Mutating an antibody Fv against a DNA methyltransferase-like protein

The target is a bacterial methylated-DNA-[protein]-cysteine S-methyltransferase DNA binding domain-containing protein: MILTVVSQIPYAKVATYGQIARLAGLPQHARLVGRVLSHLEENTDIPWYRVINAQAKISLNKLDSSGQNIQQQKLIQEGIVLDGDRVDLKRYQWDGWV

The starting Fv, numbered sequentially along each chain: VH: QVQLQESGPGLVKPSETLSLTCTVSGFSISLYNLHWVRQAPGKGLEWLGVILLAGITLYNTPFTSRLTISVDTSKNQFSLKLSSVTAADTAVYYCARENDRTFLHWGQGTLVTVSS VL: EIVLTQSPDFQSVTPKEKVTITCRASQSVELDLHWYQQKPDQSPKLLIKHISILESGIPSRFSGSGSGTDFTLTINSLEAEDAATYYCQQSKSRPWTFGQGTKLEIK

Predicted starting complex, target first:
């Protein structure tokens, strides 16, 4: 269920780990969301990079071959403006299932 | 080499159930949202519905009482059943894999004619 | 339900001309507007995703623009192989919908 919810995050939007856990029917299991996403294959089409922590910060530390943070680069490629490692949740947070 | 292929009867009698199968290769069906789209002859594209990763189905409003989408992960297949068909259901039926809310990969389509 | 209205329905165009096709949504679709090309007896082919992002392998003569409710597909220097029907599609709100299509013919 966690991956189903993550697959629904729209292009150029973000969600917090807690938000994903809640939408997946697993409130207070935000660490499980992080664990599930960490086991994804590198070539996955699941938009794991659109998931950020409760402080609106990039929390995954995977680097590319040039030393750049992979999550940060994918968000920038989608046109998300970062303030350092923070995302403006007012502007970019997914409003969830409606 | 992502591939989708529709199969099923090309002729269905009115009031009966239209049944199609989409066989996929090059990816695991359990990792993608999978859709059915149709196109009546000479007409535009109509979205029918989706089966999401966890088996959740969502259907276009006119089809909610007649449409069933299902998956068989052991065969890497998903299916469409449309009950109580009429001539208005004559169309080319496509299966498609969702990529980031778009339809990047489509089957070749199969024509289903509803006729006595 | 979000209705997408394309304009024009048909257009006959000389090769190498610039072609503009519009798509108007009945309410905002934000960035969730995509364009497809369909040639006779073929499946639709994704050209442009999320308004303006060209899909891999699509010629650079295709471009997309717009925002909110008003969107444009542009073909610079039309080629004979571009004779097809073009559809816009929104994925903002279910049911997902397509425009009625714009048929391009080459003179």
């Amino acid at each position: 269920m966690i991956l189903t919810v993550v697959s629904q995050i729209p292009y150029a939007k973000v969600a917090t780990y807690g938000q994903i856990a809640r939408l997946a029917g697993l409130p207070q299991h935000a660490r499980l969301v992080g664990r599930v996403l960490s086991h994804l294959e590198e070539n996955t089409d699941i938009p794991w990079y659109r998931v950020i922590n409760a402080q609106a910060k990039i929390s995954l530390n995977k680097l590319d071959s040039s030393g750049q943070n992979i999550q940060q680069q994918k968000l920038i490629q989608e046109g998300i403006v970062l303030d350092g490692d923070r995302v403006d949740l007012k502007r970019y947070q997914w409003d969830g299932w409606v | 080499q992502v591939q989708l292929q529709e199969s099923g009867p090309g002729l269905v009698k009115p009031s009966e159930t239209l049944s199609l199968t989409c066989t996929v290769s090059g990816f695991s069906i359990s990792l993608y949202n999978l859709h059915w789209v149709r196109q009546a002859p000479g007409k535009g594209l109509e979205w029918l519905g989706v089966i999401l990763l966890a088996g959740i189905t969502l259907y276009n409003t006119p089809f909610t009482s007649r449409l069933t989408i299902s998956v068989d992960t052991s065969k890497n297949q998903f299916s469409l059943k449309l009950s109580s068909v009429t001539a208005a259901d004559t169309a080319v039926y496509y299966c498609a894999r969702e990529n980031d809310r778009t339809f990047l990969h489509w089957g070749q389509g199969t024509l289903v004619t509803v006729s006595s | 339900e979000i209705v997408l209205t394309q304009s024009p329905d048909f257009q006959s165009v000389t090769p190498k001309e610039k072609v503009t096709i519009t798509c108007r949504a009945s309410q905002s679709v934000e960035l969730d507007l995509h364009w497809y090309q369909q040639k006779p007896d073929q499946s639709p082919k994704l050209l442009i995703k999320h308004i303006s992002i060209l899909e891999s392998g699509i010629p650079s003569r295709f471009s997309g623009s717009g925002s909110g409710t008003d969107f444009t597909l542009t073909i610079n220097s039309l080629e004979a192989e571009d004779a097809a029907t073009y559809y816009c599609q929104q994925s903002k709100s279910r049911p997902w919908t397509f425009g009625q299509g714009t048929k391009l013919e080459i003179k």

All structures and binding effects here are computed, with nothing measured experimentally.

What is the predicted impact of VH L31I, Y32T and R97H on binding strength?

Prediction: It falls sharply, and the starting design remains the parent. In CDR-H1, VH Y32 rests against target D45 and hydrogen-bonds to it, while VH L31 and R97 only graze the target. The mutant cannot be placed reliably, but threonine is probably too short to replace tyrosine.

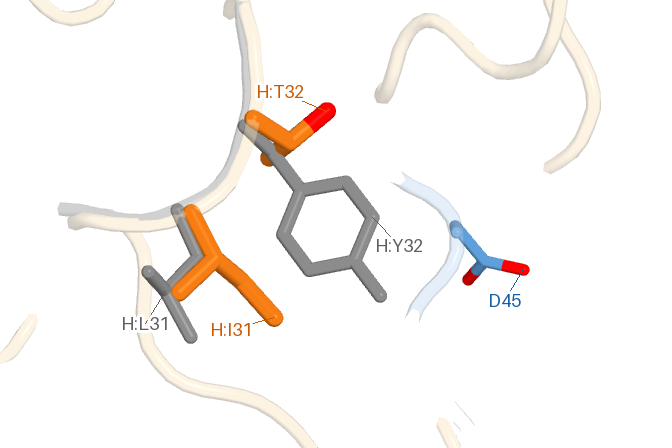
VH Y32T and L31I overlaid on the parent's pose near target D45, with old side chains gray, new ones orange and target residues blue. The close-ups each come from a single predicted structure, whose polar contacts are dashed; a bond that most other predictions lack is treated as absent in the text.

Are VH L53I, VH D100S and VL L31D tolerated without loss of predicted affinity?

Prediction: No, much is lost, and no dependable pose emerges. VH L53 in CDR-H2 lies against target L3 and T4, and VH D100 in CDR-H3 forms a salt bridge with target R50. Serine removes that charge and isoleucine branches nearer the backbone; either could hurt, as could the new VL aspartate.

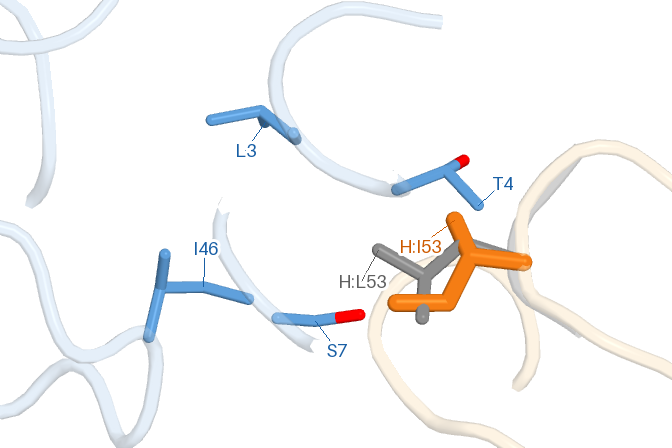
VH L53I overlaid on the parent's pose beside target L3 and T4.

Do VH E98H and R101T make a weaker predicted binder?

Prediction: Yes, far weaker, with uncertain placement. In CDR-H3, VH E98 brushes target Q8, while VH R101 hydrogen-bonds to that residue's backbone and contacts target P10. Threonine likely lacks the reach.

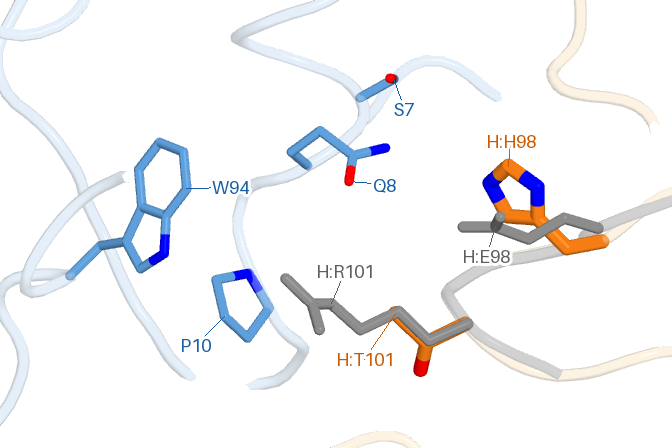
VH R101T and E98H overlaid on the parent's pose near target Q8 and P10.

VH Y32F with VL I53V would impair modelled recognition of the target. True?

Prediction: True, severely, leaving no reliable pose. Phenylalanine lacks the hydroxyl for bonding to target D45, and valine shortens the CDR-L2 side chain meeting target Y11. Both look conservative, yet both trim interface groups.

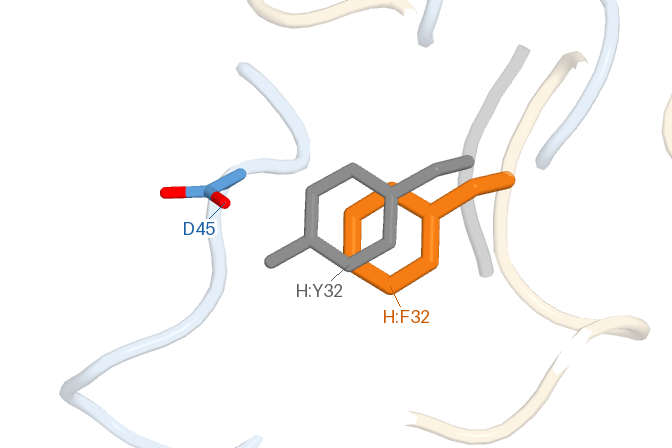
VH Y32F beside target D45.

How do VH A54G and VL L31Y affect predicted binding strength?

Prediction: It increases, and this mutant becomes the parent. In CDR-L1, tyrosine settles against target Y11 and A12, which leucine only skimmed, suggesting that a broad ring suits this loop. VH position 54 loses its backbone hydrogen bond to target T4, but neighbouring VH L53 gains one, perhaps through glycine's flexibility. Either mutation may be responsible.

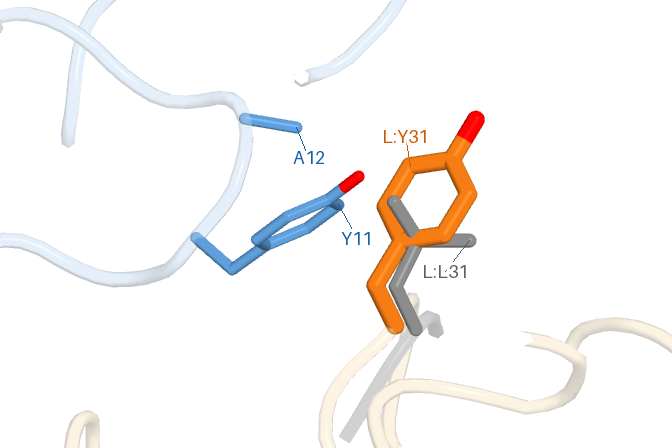
VL L31Y beside target Y11 and A12.

Are VH D100W and VL Y31W tolerated without loss of computed affinity?

Prediction: No, it drops steeply and the pose is unresolved. Tryptophan cannot replace the salt bridge to target R50, and at VL 31 its larger ring may crowd target Y11 and A12.

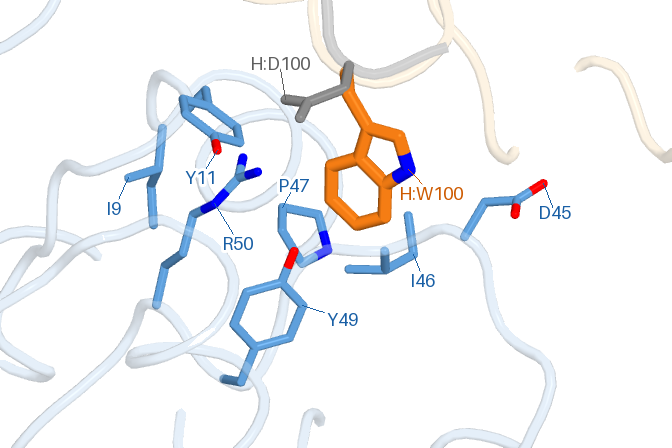
VH D100W among target I9, Y11, P47 and R50.

Are VH L52I and VL E30D expected to weaken binding?

Prediction: Yes, greatly. VH L52 in CDR-H2 contacts target T4 and W97, and VL E30 in CDR-L1 pairs with target K13. The mutations preserve hydrophobicity and charge, so shape or reach may matter, though no trustworthy pose shows how.

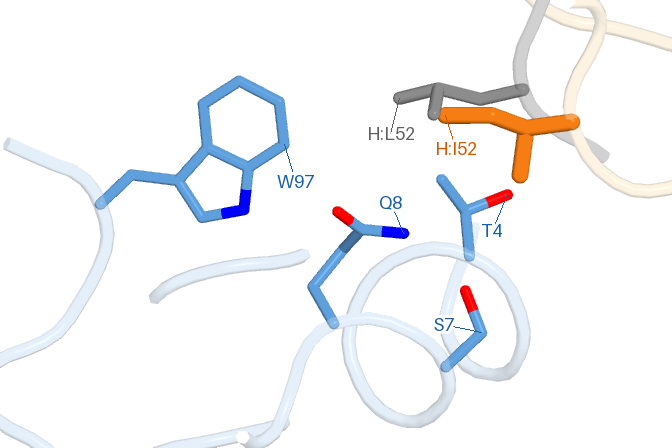
VH L52I near target T4 and W97.

VH R97G with E98D would impair predicted recognition. True?

Prediction: True, badly, and placement becomes doubtful. In this parent, VH R97 at the base of CDR-H3 forms a salt bridge with target D45, which glycine cannot make. Aspartate shortens a side chain already scarcely reaching target S7 and Q8.

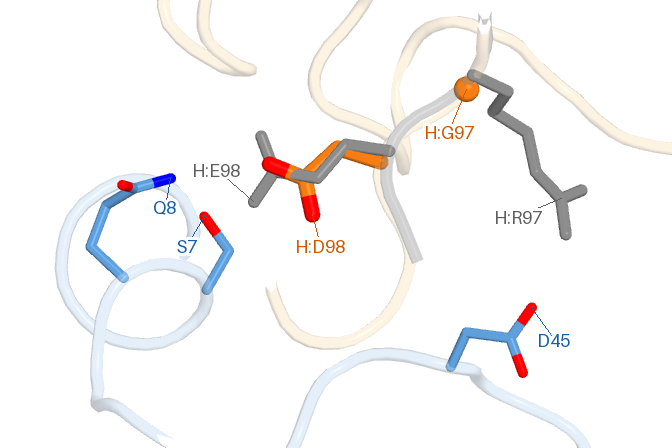
VH E98D and R97G near target S7, Q8 and D45.

What do VH L53P and D100S do to predicted binding strength?

Prediction: It decreases greatly, with no settled pose. Serine again removes the charge facing target R50. Proline constrains the backbone and lacks an amide hydrogen, so it may disrupt the hydrogen bond to target T4.

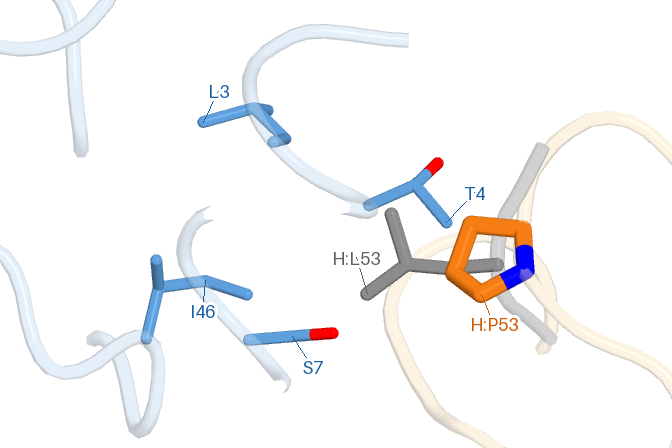
VH L53P overlaid on the parent's pose beside target L3 and T4.

Can the parent accept VH L53R and VL I53F without losing predicted affinity?

Prediction: No, the loss is large and the geometry unclear. Arginine brings charge where leucine met target L3 and T4, while phenylalanine adds bulk beside target Y11. Either might spoil a close fit.

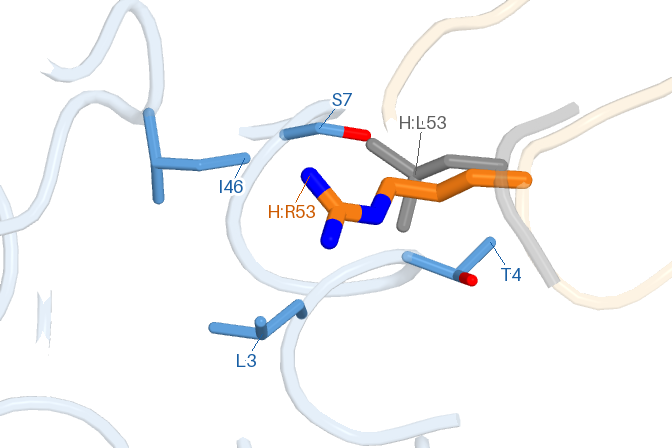
VH L53R near target L3, T4 and I46.

Do VH L52Y and VL D32P make a weaker modelled binder?

Prediction: No, a stronger one, which becomes the parent. VH Y52 lies against target T4 and Q8, where leucine met T4 and W97, and VH E98 gains a hydrogen bond to target Q8. In CDR-L1, proline gives up a faint contact with target P10. Tyrosine may suit this polar helix face, though its effect is not isolated.

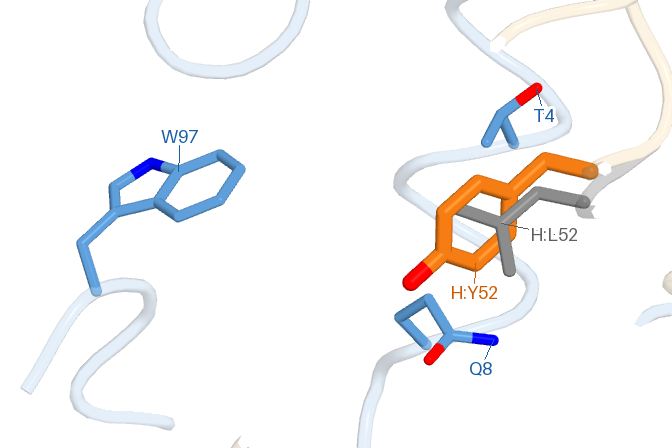
VH L52Y with target T4, Q8 and W97.

VL Y31F with R94T would impair computed recognition. True?

Prediction: True, recognition suffers. Phenylalanine preserves the contacts with target Y11 and A12. In CDR-L3, however, arginine hydrogen-bonded to target Q8 and threonine makes no lasting contact, so that mutation seems the likelier cause.

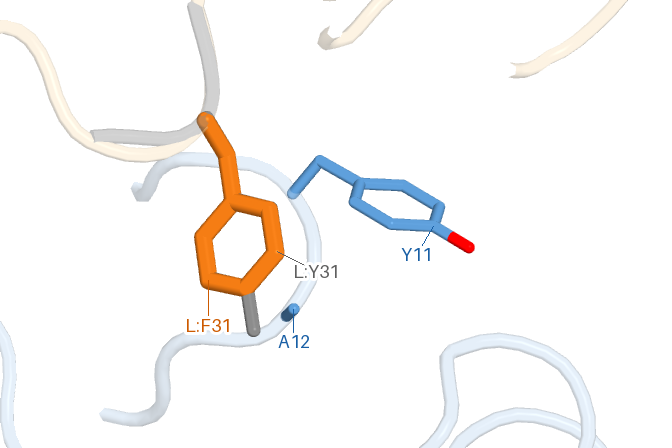
VL Y31F beside target Y11 and A12.

How does predicted binding respond to VH Y52P, VL I53Y and VL K92F?

Prediction: It weakens drastically, with no credible pose. The mutant removes the ring against target T4 and Q8, enlarges the side chain beside target Y11, and deletes the CDR-L3 charge paired with target D95. Their effects cannot be separated.

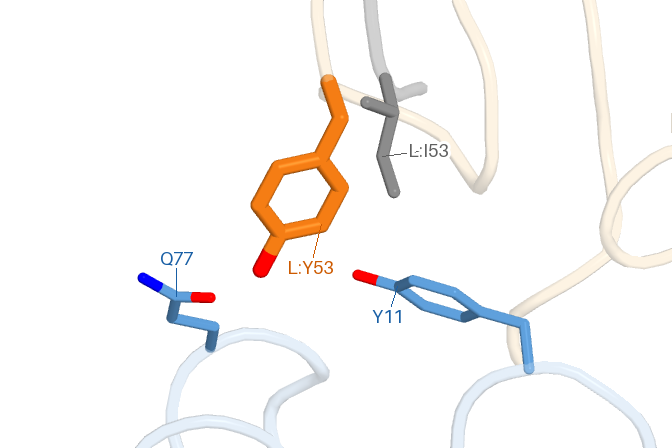
VL I53Y near target Y11 and Q77.

Are VH S28T, VH T102Y and VL K92H tolerated without loss of predicted affinity?

Prediction: Yes, and it even improves, making this the parent. Neither VH position, in CDR-H1 and CDR-H3 respectively, steadily contacts the target before or after. VL H92 gives up the salt bridge to target D95 and grazes target V98, while VL R94 trades its hydrogen bond to target Q8 for contact with target W97. These contacts do not clearly explain the gain.

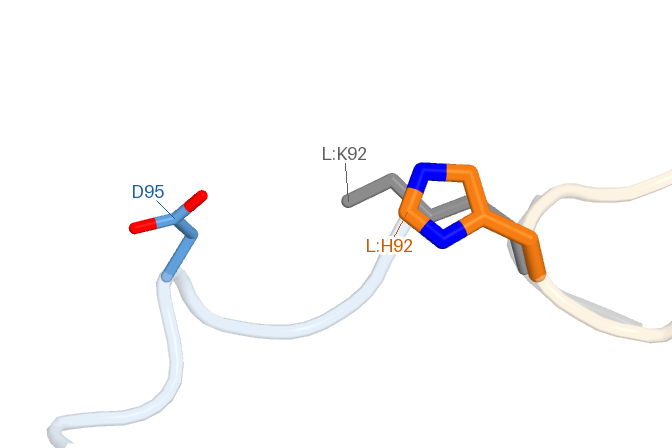
VL K92H near target D95.

Are VH D100N and VL E30D expected to make a weaker binder?

Prediction: Yes, weaker. VL D30 keeps the salt bridge to target K13. VH N100 avoids the like charge of target E78 and hydrogen-bonds to target R50 and the backbone of target S7 and I9. Those bonds may not repay the lost salt bridge to R50.

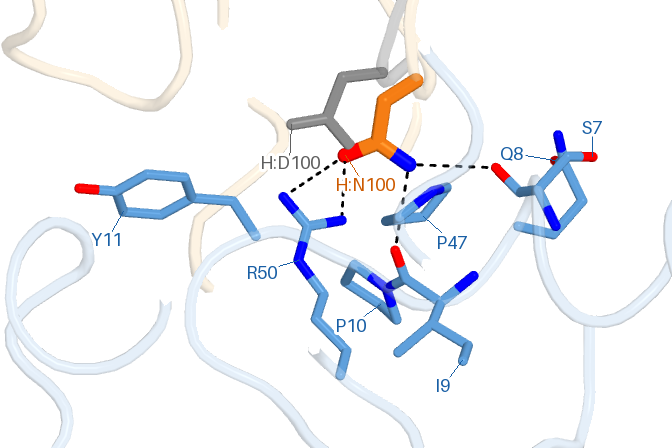
VH D100N among target S7, I9 and R50.

VH N33Y, VH L53I and VL R94H would impair modelled recognition. True?

Prediction: True, heavily, and the pose is uncertain. Bulky tyrosine replaces the CDR-H1 asparagine bonded to target S7, and isoleucine reshapes the side chain against target L3 and T4. Histidine probably cannot mimic VL R94, which lies along target W97 and V98 and bonds to the latter's backbone.

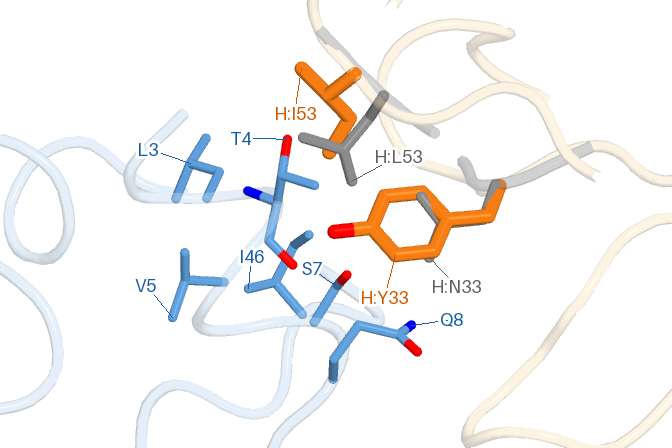
VH L53I and N33Y overlaid on the parent's pose near target L3, T4 and S7.

What is the predicted effect of VH R97Y and VL Y31I on binding strength?

Prediction: It falls greatly. The salt bridge to target D45 becomes a hydrogen bond, and isoleucine only skims target Y11 and A12. VL R94 gains hydrogen bonds to target Q8 and V98, apparently too little to offset the missing charge and ring.

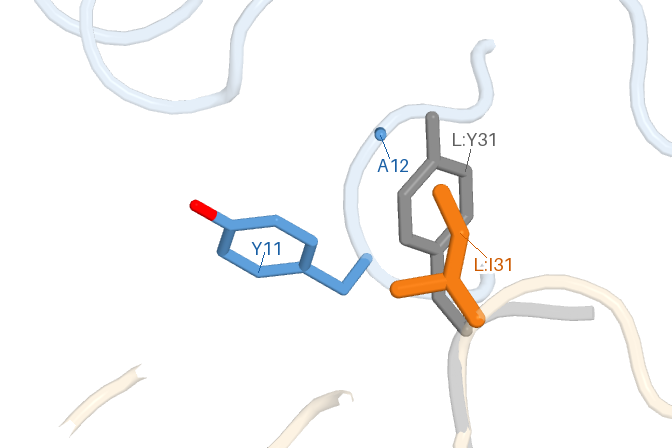
VL Y31I beside target Y11 and A12.

The best design carries VH S28T, L52Y, A54G and T102Y with VL L31Y, D32P and K92H: VH: QVQLQESGPGLVKPSETLSLTCTVSGFTISLYNLHWVRQAPGKGLEWLGVIYLGGITLYNTPFTSRLTISVDTSKNQFSLKLSSVTAADTAVYYCARENDRYFLHWGQGTLVTVSS VL: EIVLTQSPDFQSVTPKEKVTITCRASQSVEYPLHWYQQKPDQSPKLLIKHISILESGIPSRFSGSGSGTDFTLTINSLEAEDAATYYCQQSHSRPWTFGQGTKLEIK

It is predicted to bind far better than the start, with moderate confidence in its interface.

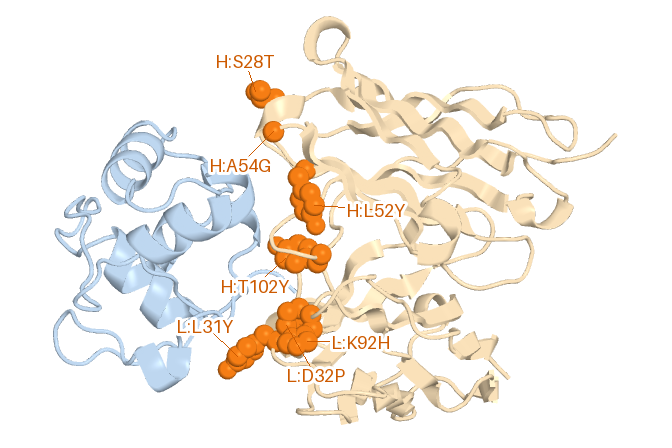
The final complex, with the target pale blue, the binder pale orange and mutated side chains as orange spheres.

What does this target want? The predictions favor complementary charges: VH D100 for target R50, VH R97 for target D45, and an acid at VL 30 for target K13. Along the target's first helix, they favor VH Y52 and L53 for packing, with hydrogen bonds from VH N33, E98 and R101. They also favor tyrosine at VH 32 against target D45, tyrosine at VL 31 joining VL H50 and I53 around target Y11, and a long VL R94 reaching target W97 and V98.

They disfavor neutralizing VH 97 or 100, replacing VH L53, putting proline at VH 52, and resizing VL I53. Because every mutant combines mutations, each preference remains an inference.